The target, a thiol-disulfide isomerase/thioredoxin from Novosphingobium, poses a problem of mixed chemistry. Its site sets aromatic and other greasy side chains among charged arginines and loop backbone, so a binder must cover nonpolar surface without stranding polar groups. All structures and binding effects here come from computation, not experiment.

Target sequence: MRALSIALCGAFLATSPLHAQLPTGGGQVILLGARWCAPCMAEWRDLAALAAAAKPDQVVLAWVDRPIPPPPALAGQVAVMPADQARELALRLGGEGFGLPMATYAPAGRRACAPWRSPLRPKDLEPLRQLCGQ

Starting design, a 74-residue minibinder: QGYTKEELKKMYKIFLKKLGKKKADELIEIIKEYNEAEENFPYSKPMKEILSKGITEEELNEIMDEVFKEVLNQ

In silico complex, binder last:
């Protein structure tokens, strides 16, 4: 009753708006997929364009079936997440009913934000990052 | 979009070699079912369909290893 009101107001006023407006750059654009996931191939084909548009954020392939290296031309530009780690992330973001393809942005030093639930294109990078402000 | 028509043809040849005609026909149809999807779909749905045709997850992984080597690295 009386004591609860003060505690809630104090916690609400602490820097919450600043967390919602995290700067872009230095984070990870994480692409969750699988090789038998046919629409995941849209991201695979766009991987060079995604990697270029995402800079200075790094694109990470997070395929839940196997850790697959990017095409050789992109080997130094795109990171690969182990499949068990990719599956754990997919479960955390979507629960046991998680969908593919799925993408998320992880700001530098922060956990991944709310998931993007369709194939990610270069034009979707800024909307993806904005999910961190929700 | 998903796999191209040319990629699907090359994939199907690999499926025939690895699985025989019946399972290859079933697997290619499952992949085609999702090829034009605009939104994501539950991971478990195509996986349950594939397993129901007698294709194990390890067989699928080995087949897709060959697909990526032979079809997508060209």
């Amino acid at each position: 009753m009386r004591a609860l009101s003060i505690a809630l107001c104090g916690a609400f006023l602490a820097t919450s708006p600043l967390h919602a407006q995290l700067p872009t750059g230095g984070g990870q654009v994480i692409l969750l997929g699988a090789r038998w996931c046919a629409p995941c191939m849209a991201e695979w084909r766009d991987l060079a364009a995604l990697a270029a548009a995402a800079k200075p954020d790094q694109v990470v392939l997070a395929w839940v079936d196997r850790p697959i290296p990017p095409p050789p031309a992109l080997a130094g530009q795109v990171a690969v997440m182990p499949a068990d780690q990719a599956r754990e992330l997919a479960l955390r973001l979507g629960g046991e009913g998680f969908g593919l393809p799925m993408a998320t942005y992880a700001p530098a030093g922060r956990r991944a934000c709310a998931p993007w639930r369709s194939p990610l294109r270069p034009k979707d990078l800024e909307p993806l990052r904005q999910l961190c402000g929700q | 979009q998903g796999y191209t028509k040319e990629e699907l043809k090359k994939m199907y040849k690999i499926f025939l070699k690895k699985l025989g005609k019946k399972k290859a026909d079933e697997l290619i149809e499952i992949i085609k079912e999702y090829n034009e999807a605009e939104e994501n779909f539950p991971y478990s749905k195509p996986m349950k369909e594939i397993l129901s045709k007698g294709i194990t997850e390890e067989e699928l992984n080995e087949i897709m290893d060959e697909v990526f080597k032979e079809v997508l690295n060209q």

Each round makes one mutation in the binder and compares it with the parent, the best design so far.

## Round 1: Asp65Ser

Problem: Is Asp65Ser a stronger or weaker binder than the parent?

Solution: Weaker, as predicted. In the binder's fourth helix, Asp65 forms salt bridges with target Arg35 and Arg66. Serine offers only a hydrogen bond to Arg66, so the lost charge pairing probably matters.

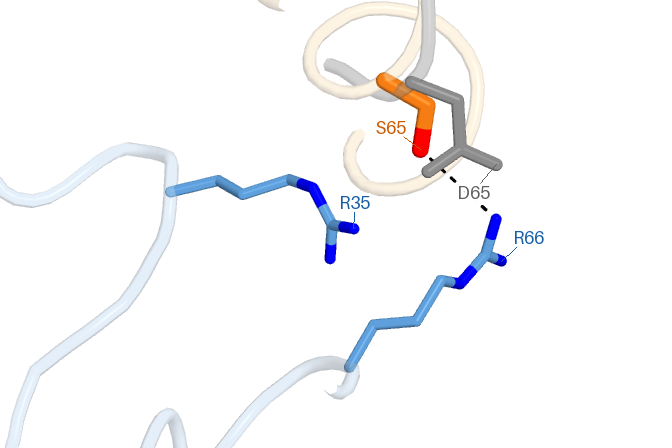
Asp65Ser beside target Arg35 and Arg66, with the old side chain gray, the new one orange and target residues blue. The close-ups each come from a single predicted structure, whose polar contacts are dashed; the text goes by what most predictions agree on, which may be fewer bonds.

## Round 2: Asn40Ser

Problem: Is Asn40Ser worth making?

Solution: Probably, yes: a gain is predicted. This loop residue keeps its hydrogen bonds to the backbone of target Pro101 and Arg117, and the serine side chain adds one to Arg117's backbone. A short hydroxyl seems to fit better here. Ser40 joins the parent.

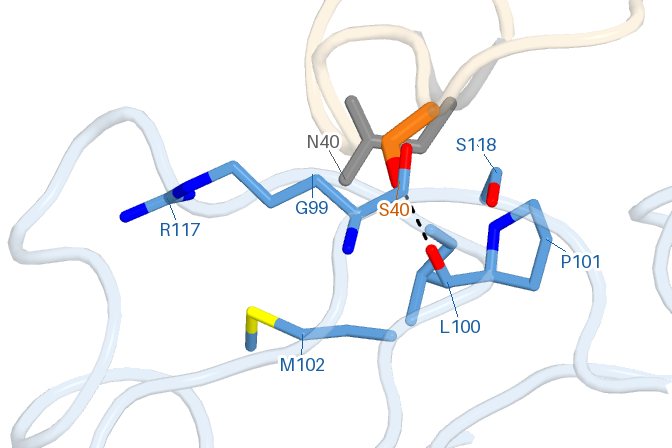
Asn40Ser with target Gly99, Leu100, Pro101 and Arg117.

## Round 3: Asn61Asp

Problem: Would Asn61Asp bind less well than the parent?

Solution: Yes, less well in the model. This fourth-helix residue trades a backbone hydrogen bond with target Arg35 for salt bridges to Arg35 and Arg66. It also brings negative charge near the target's Asp65, which may offset them, and contacts elsewhere are lost.

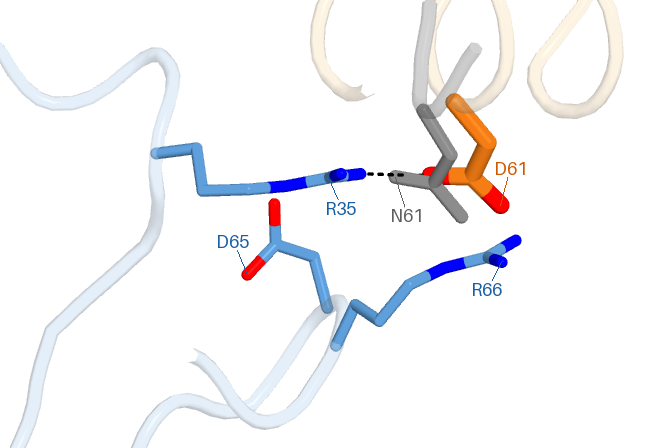
Asn61Asp with target Arg35, Asp65 and Arg66.

## Round 4: Ser40Asp

Problem: Would Ser40Asp help or hurt the interaction?

Solution: Hurt, and the predicted loss is large. Serine's hydrogen bonds vanish, and aspartate only grazes target Arg117. A carboxylate cannot donate hydrogen bonds to backbone carbonyls, which plausibly explains why both serine and asparagine do better.

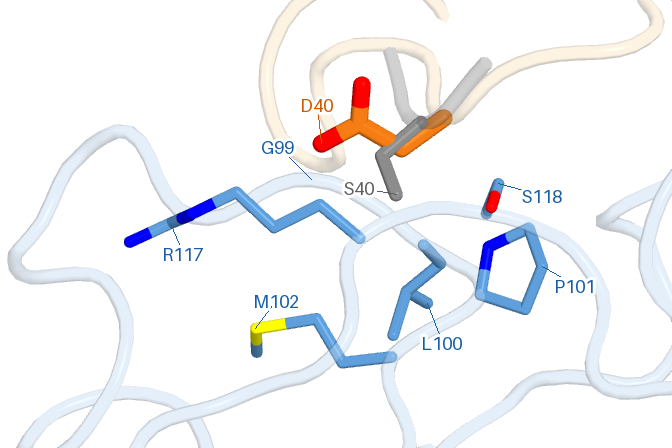
Ser40Asp with target Gly99, Leu100, Pro101 and Arg117.

## Round 5: Tyr3Leu

Problem: Any binding benefit from Tyr3Leu?

Solution: Yes, a predicted benefit. In the binder's opening loop, leucine gives up tyrosine's hydrogen bond to the target's Arg35 backbone, but keeps contact with Ala38 and Met41 and reaches Ala42. An aliphatic side chain seems to suit this nonpolar helix face. Leu3 is carried forward.

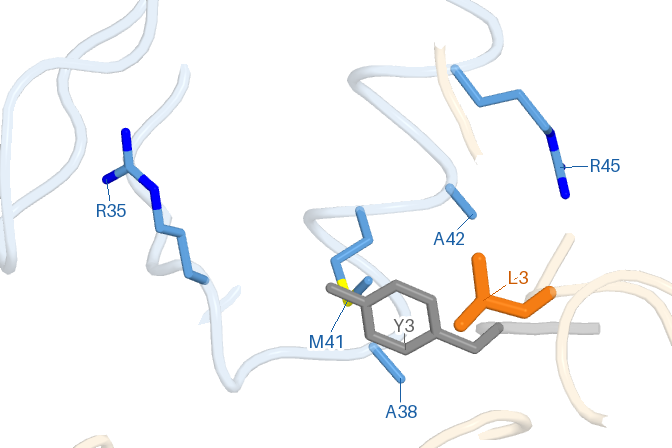
Tyr3Leu with target Arg35, Ala38, Met41 and Ala42.

## Round 6: Gln1Gly

Problem: Can Gln1Gly out-bind the parent?

Solution: No, a tie is predicted. The terminal glutamine only brushes target Ala42, Arg45 and Arg121, so glycine probably has little to lose. Gln1 stays.

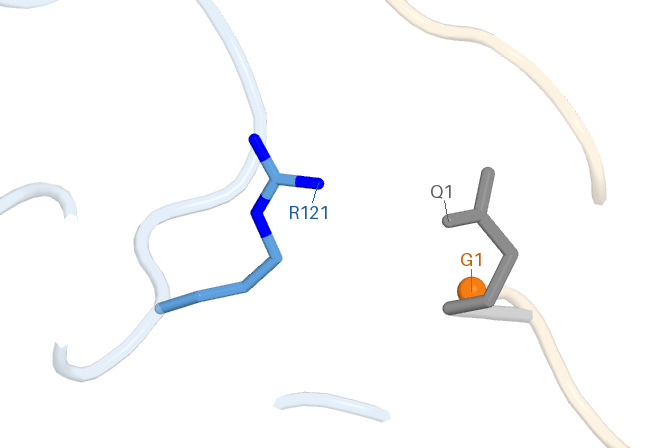
Gln1Gly near target Arg121.

## Round 7: Asn61Asp

Problem: With Leu3 now present, is Asn61Asp stronger or weaker than the parent?

Solution: Neither; it is predicted to be on par. Asn61 has already lost its bond to target Arg35 and simply rests against Arg66, which aspartate scarcely reaches. The mutation's effect apparently depends on its surroundings. Asn61 remains.

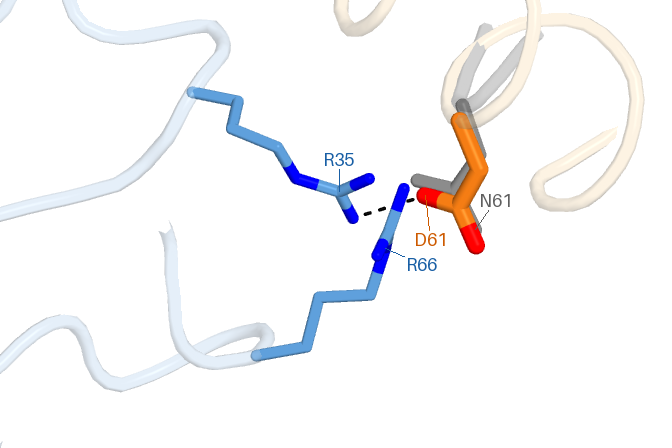
Asn61Asp with target Arg35 and Arg66.

## Round 8: Ala37Asp

Problem: Is Ala37Asp worth making?

Solution: Probably not; binding is predicted to fall. Both loop residues only skim target Pro39 and Pro119, so local contacts do not explain it. Elsewhere, binder Asn73 loses touch with target Trp44 and Pro72.

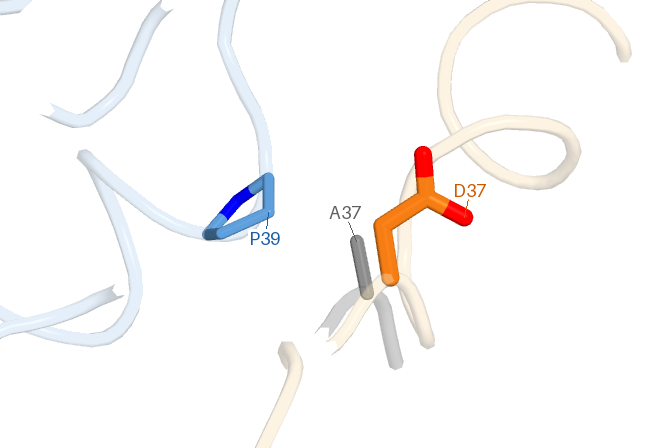
Ala37Asp near target Pro39.

## Round 9: Glu38Pro

Problem: Would Glu38Pro bind less well than the parent?

Solution: No, about as well in the model. Either residue makes only glancing contact with target Ser118 and Pro119, and the binder's loop seems to tolerate proline's rigidity. Glu38 stays.

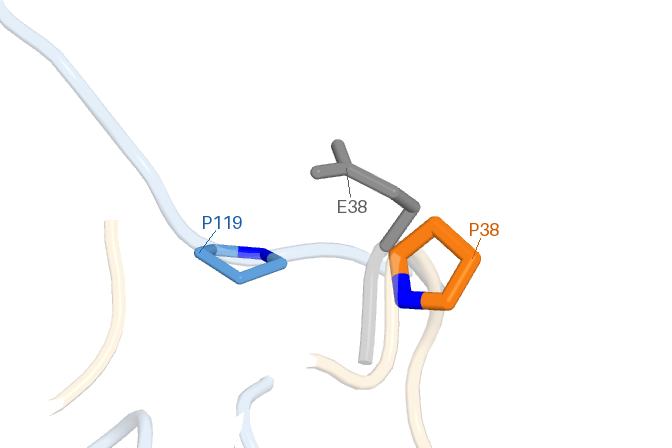
Glu38Pro near target Pro119.

## Round 10: Asn73Glu

Problem: Would Asn73Glu help or hurt?

Solution: Neither, by prediction. Near the binder's end, both side chains lie against target Trp44 and Pro72, and the new charge finds no partner. Asn73 is retained.

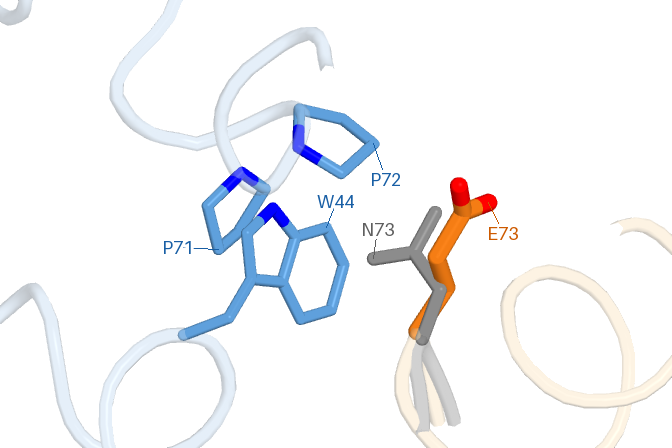
Asn73Glu with target Trp44, Pro71 and Pro72.

## Round 11: Phe41Tyr

Problem: Any binding benefit from Phe41Tyr?

Solution: None; it is a predicted liability. From its loop, Phe41 nestles against target Cys37, Pro39 and Leu100. Tyrosine keeps the backbone hydrogen bond with Leu100, but its packing shrinks to Pro39. The hydroxyl probably fits this nonpolar spot poorly.

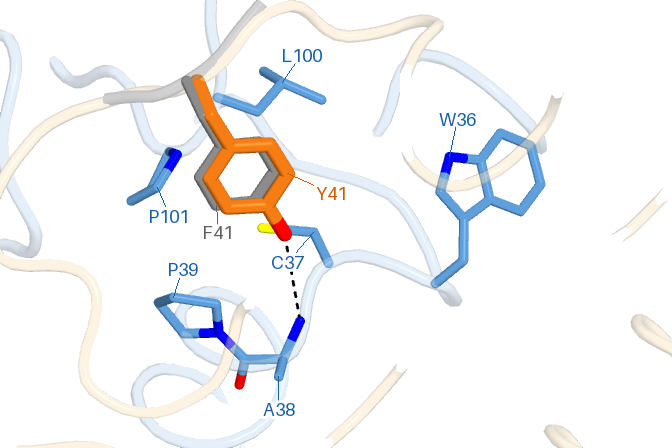
Phe41Tyr with target Cys37, Pro39 and Leu100.

## Round 12: Phe68Tyr

Problem: Can Phe68Tyr out-bind the parent?

Solution: Yes, it is predicted to. The fourth-helix ring stays among target Arg35, Met41, Trp44 and Ile68, and the residue now hydrogen-bonds to Trp63 and the Arg35 backbone. Unlike at position 41, the hydroxyl has partners, which likely explains the gain. Tyr68 enters the parent.

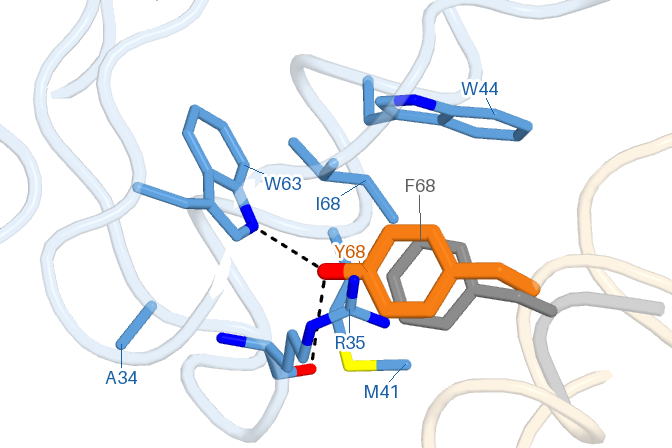
Phe68Tyr with target Arg35, Met41, Trp44, Trp63 and Ile68.

## Round 13: Leu3His

Problem: Is Leu3His stronger or weaker than the parent?

Solution: Far weaker, as predicted. Histidine still meets target Ala38 and Met41, so the local contacts alone do not explain the drop. Like tyrosine, it may be too polar or too flat here. Binder Phe41, Tyr43 and Ile50 also lose some packing.

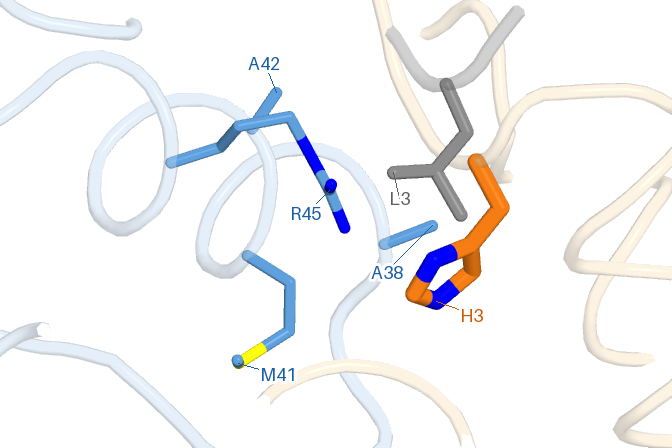
Leu3His with target Ala38, Met41, Ala42 and Arg45.

## Round 14: Tyr43Leu

Problem: Is Tyr43Leu worth making?

Solution: Probably not; a loss is predicted. In the third helix, leucine retains target Trp36, Val64, Phe98 and Leu100 but misses Ala34. Binder Phe41 and Ile50 also slip off Trp36, suggesting that the larger ring supports neighbouring contacts.

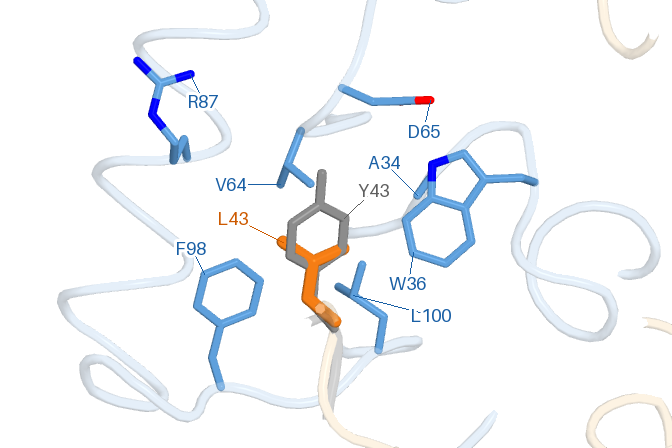
Tyr43Leu with target Ala34, Trp36, Val64, Phe98 and Leu100.

## Round 15: Glu38Ala

Problem: Would Glu38Ala bind less well than the parent?

Solution: No, it is expected to bind about as well. Alanine, like glutamate, hardly reaches target Ser118 and Pro119, so the charge seems dispensable. The parent is unchanged.

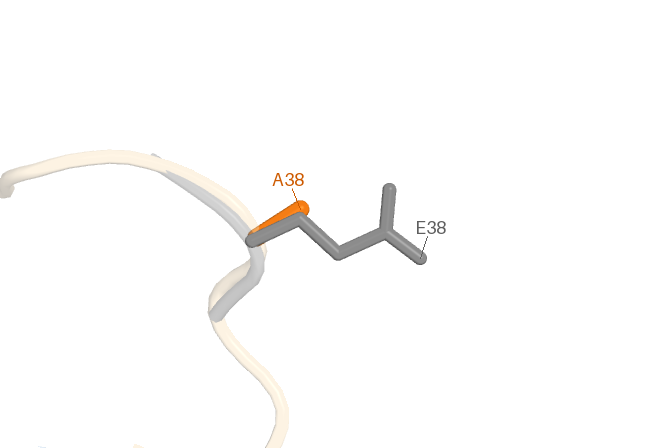
Glu38Ala, with no target residue close enough to be drawn.

## Round 16: Gly2Ile

Problem: Would Gly2Ile help or hurt?

Solution: Neither, in the model. This loop position hydrogen-bonds to target Arg45 through its backbone, which isoleucine does equally well. Packing elsewhere is both gained and lost. Gly2 stays.

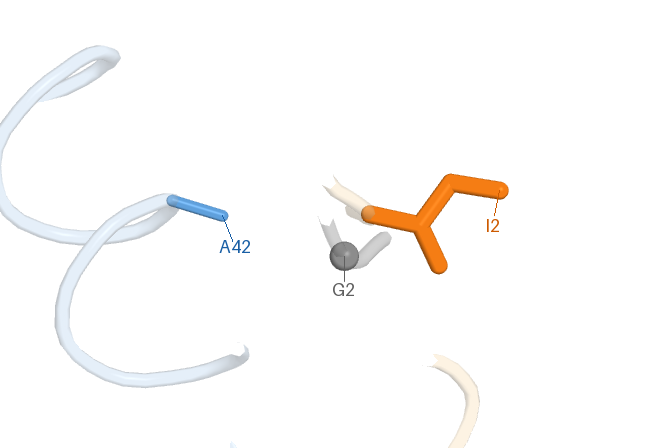
Gly2Ile near target Ala42.

## Round 17: Met64Trp

Problem: Any binding benefit from Met64Trp?

Solution: No benefit and no harm are predicted. From the fourth helix, both residues cover target Arg35, Trp36 and Met41. The extra bulk seems to rearrange contacts elsewhere without net gain. Met64 remains.

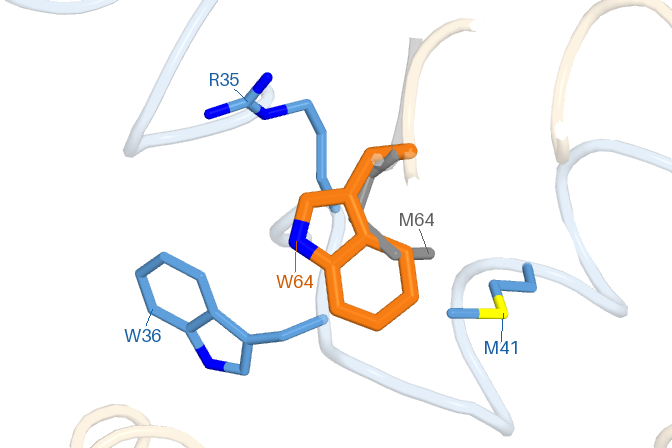
Met64Trp with target Arg35, Trp36 and Met41.

## Round 18: Glu38Tyr

Problem: Can Glu38Tyr out-bind the parent?

Solution: No, the prediction is a tie. Even a large ring only grazes target Ser118 and Pro119, consistent with a position at the edge of the interface. Glu38 is kept.

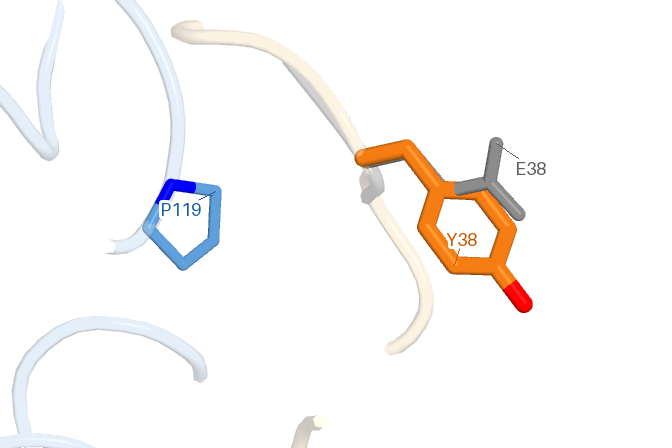
Glu38Tyr near target Pro119.

## Round 19: Ile50Val

Problem: Is Ile50Val stronger or weaker than the parent?

Solution: Weaker, by prediction. Ile50 reaches target Trp36 from the third helix, whereas valine, one carbon smaller, holds no lasting contact. That lost reach is a likely cause, though binder Tyr68 also loses its bond to target Arg35.

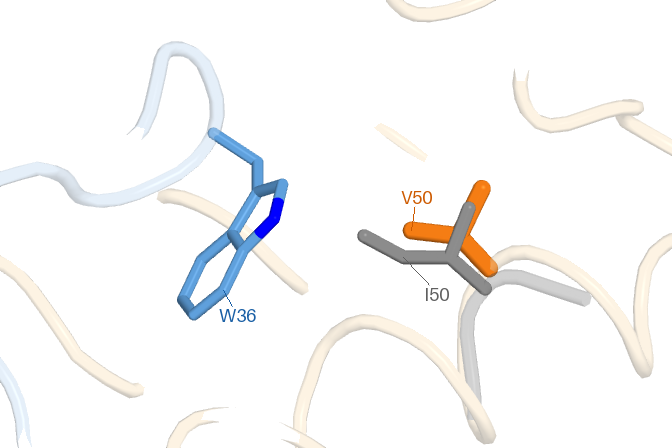
Ile50Val beside target Trp36.

## What the target wants

The best design carries Tyr3Leu, Asn40Ser and Phe68Tyr, and is predicted to bind far better than the start.

Final sequence: QGLTKEELKKMYKIFLKKLGKKKADELIEIIKEYNEAEESFPYSKPMKEILSKGITEEELNEIMDEVYKEVLNQ

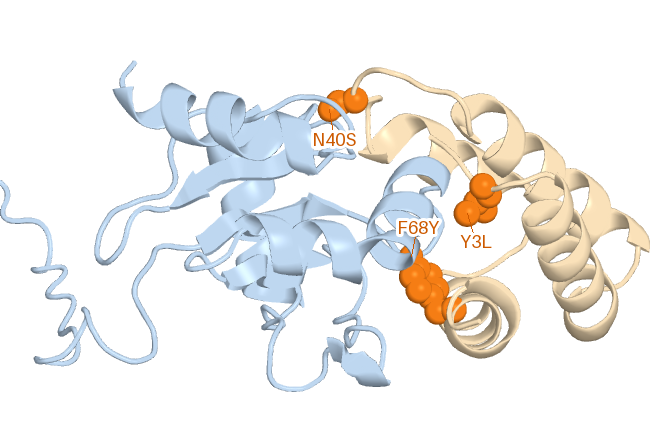
The whole final complex, with the target pale blue, the binder pale orange and side chains that differ from the start as orange spheres.

The predictions favor nonpolar cover for target Trp36, supplied by binder Phe41, Tyr43, Pro46, Met47, Ile50, Leu60 and Met64. Within that group, they prefer phenylalanine at 41, the larger ring at 43 and isoleucine's reach at 50. They also favor leucine at binder position 3, against target Ala38 and Met41.

Polar groups do best with well-placed partners: binder Ser40 against the backbone of target Pro101 and Arg117, binder Tyr68 with target Trp63 and Arg35, and binder Asp65 between target Arg35 and Arg66. Binder positions 1, 2, 38, 64 and 73 tolerate the substitutions tried.

The predictions argue most strongly against histidine at 3 and aspartate at 40, and also against tyrosine at 41 and aspartate at 37. Aspartate at 61 is neutral at best, so nearby arginines alone do not justify adding an acid.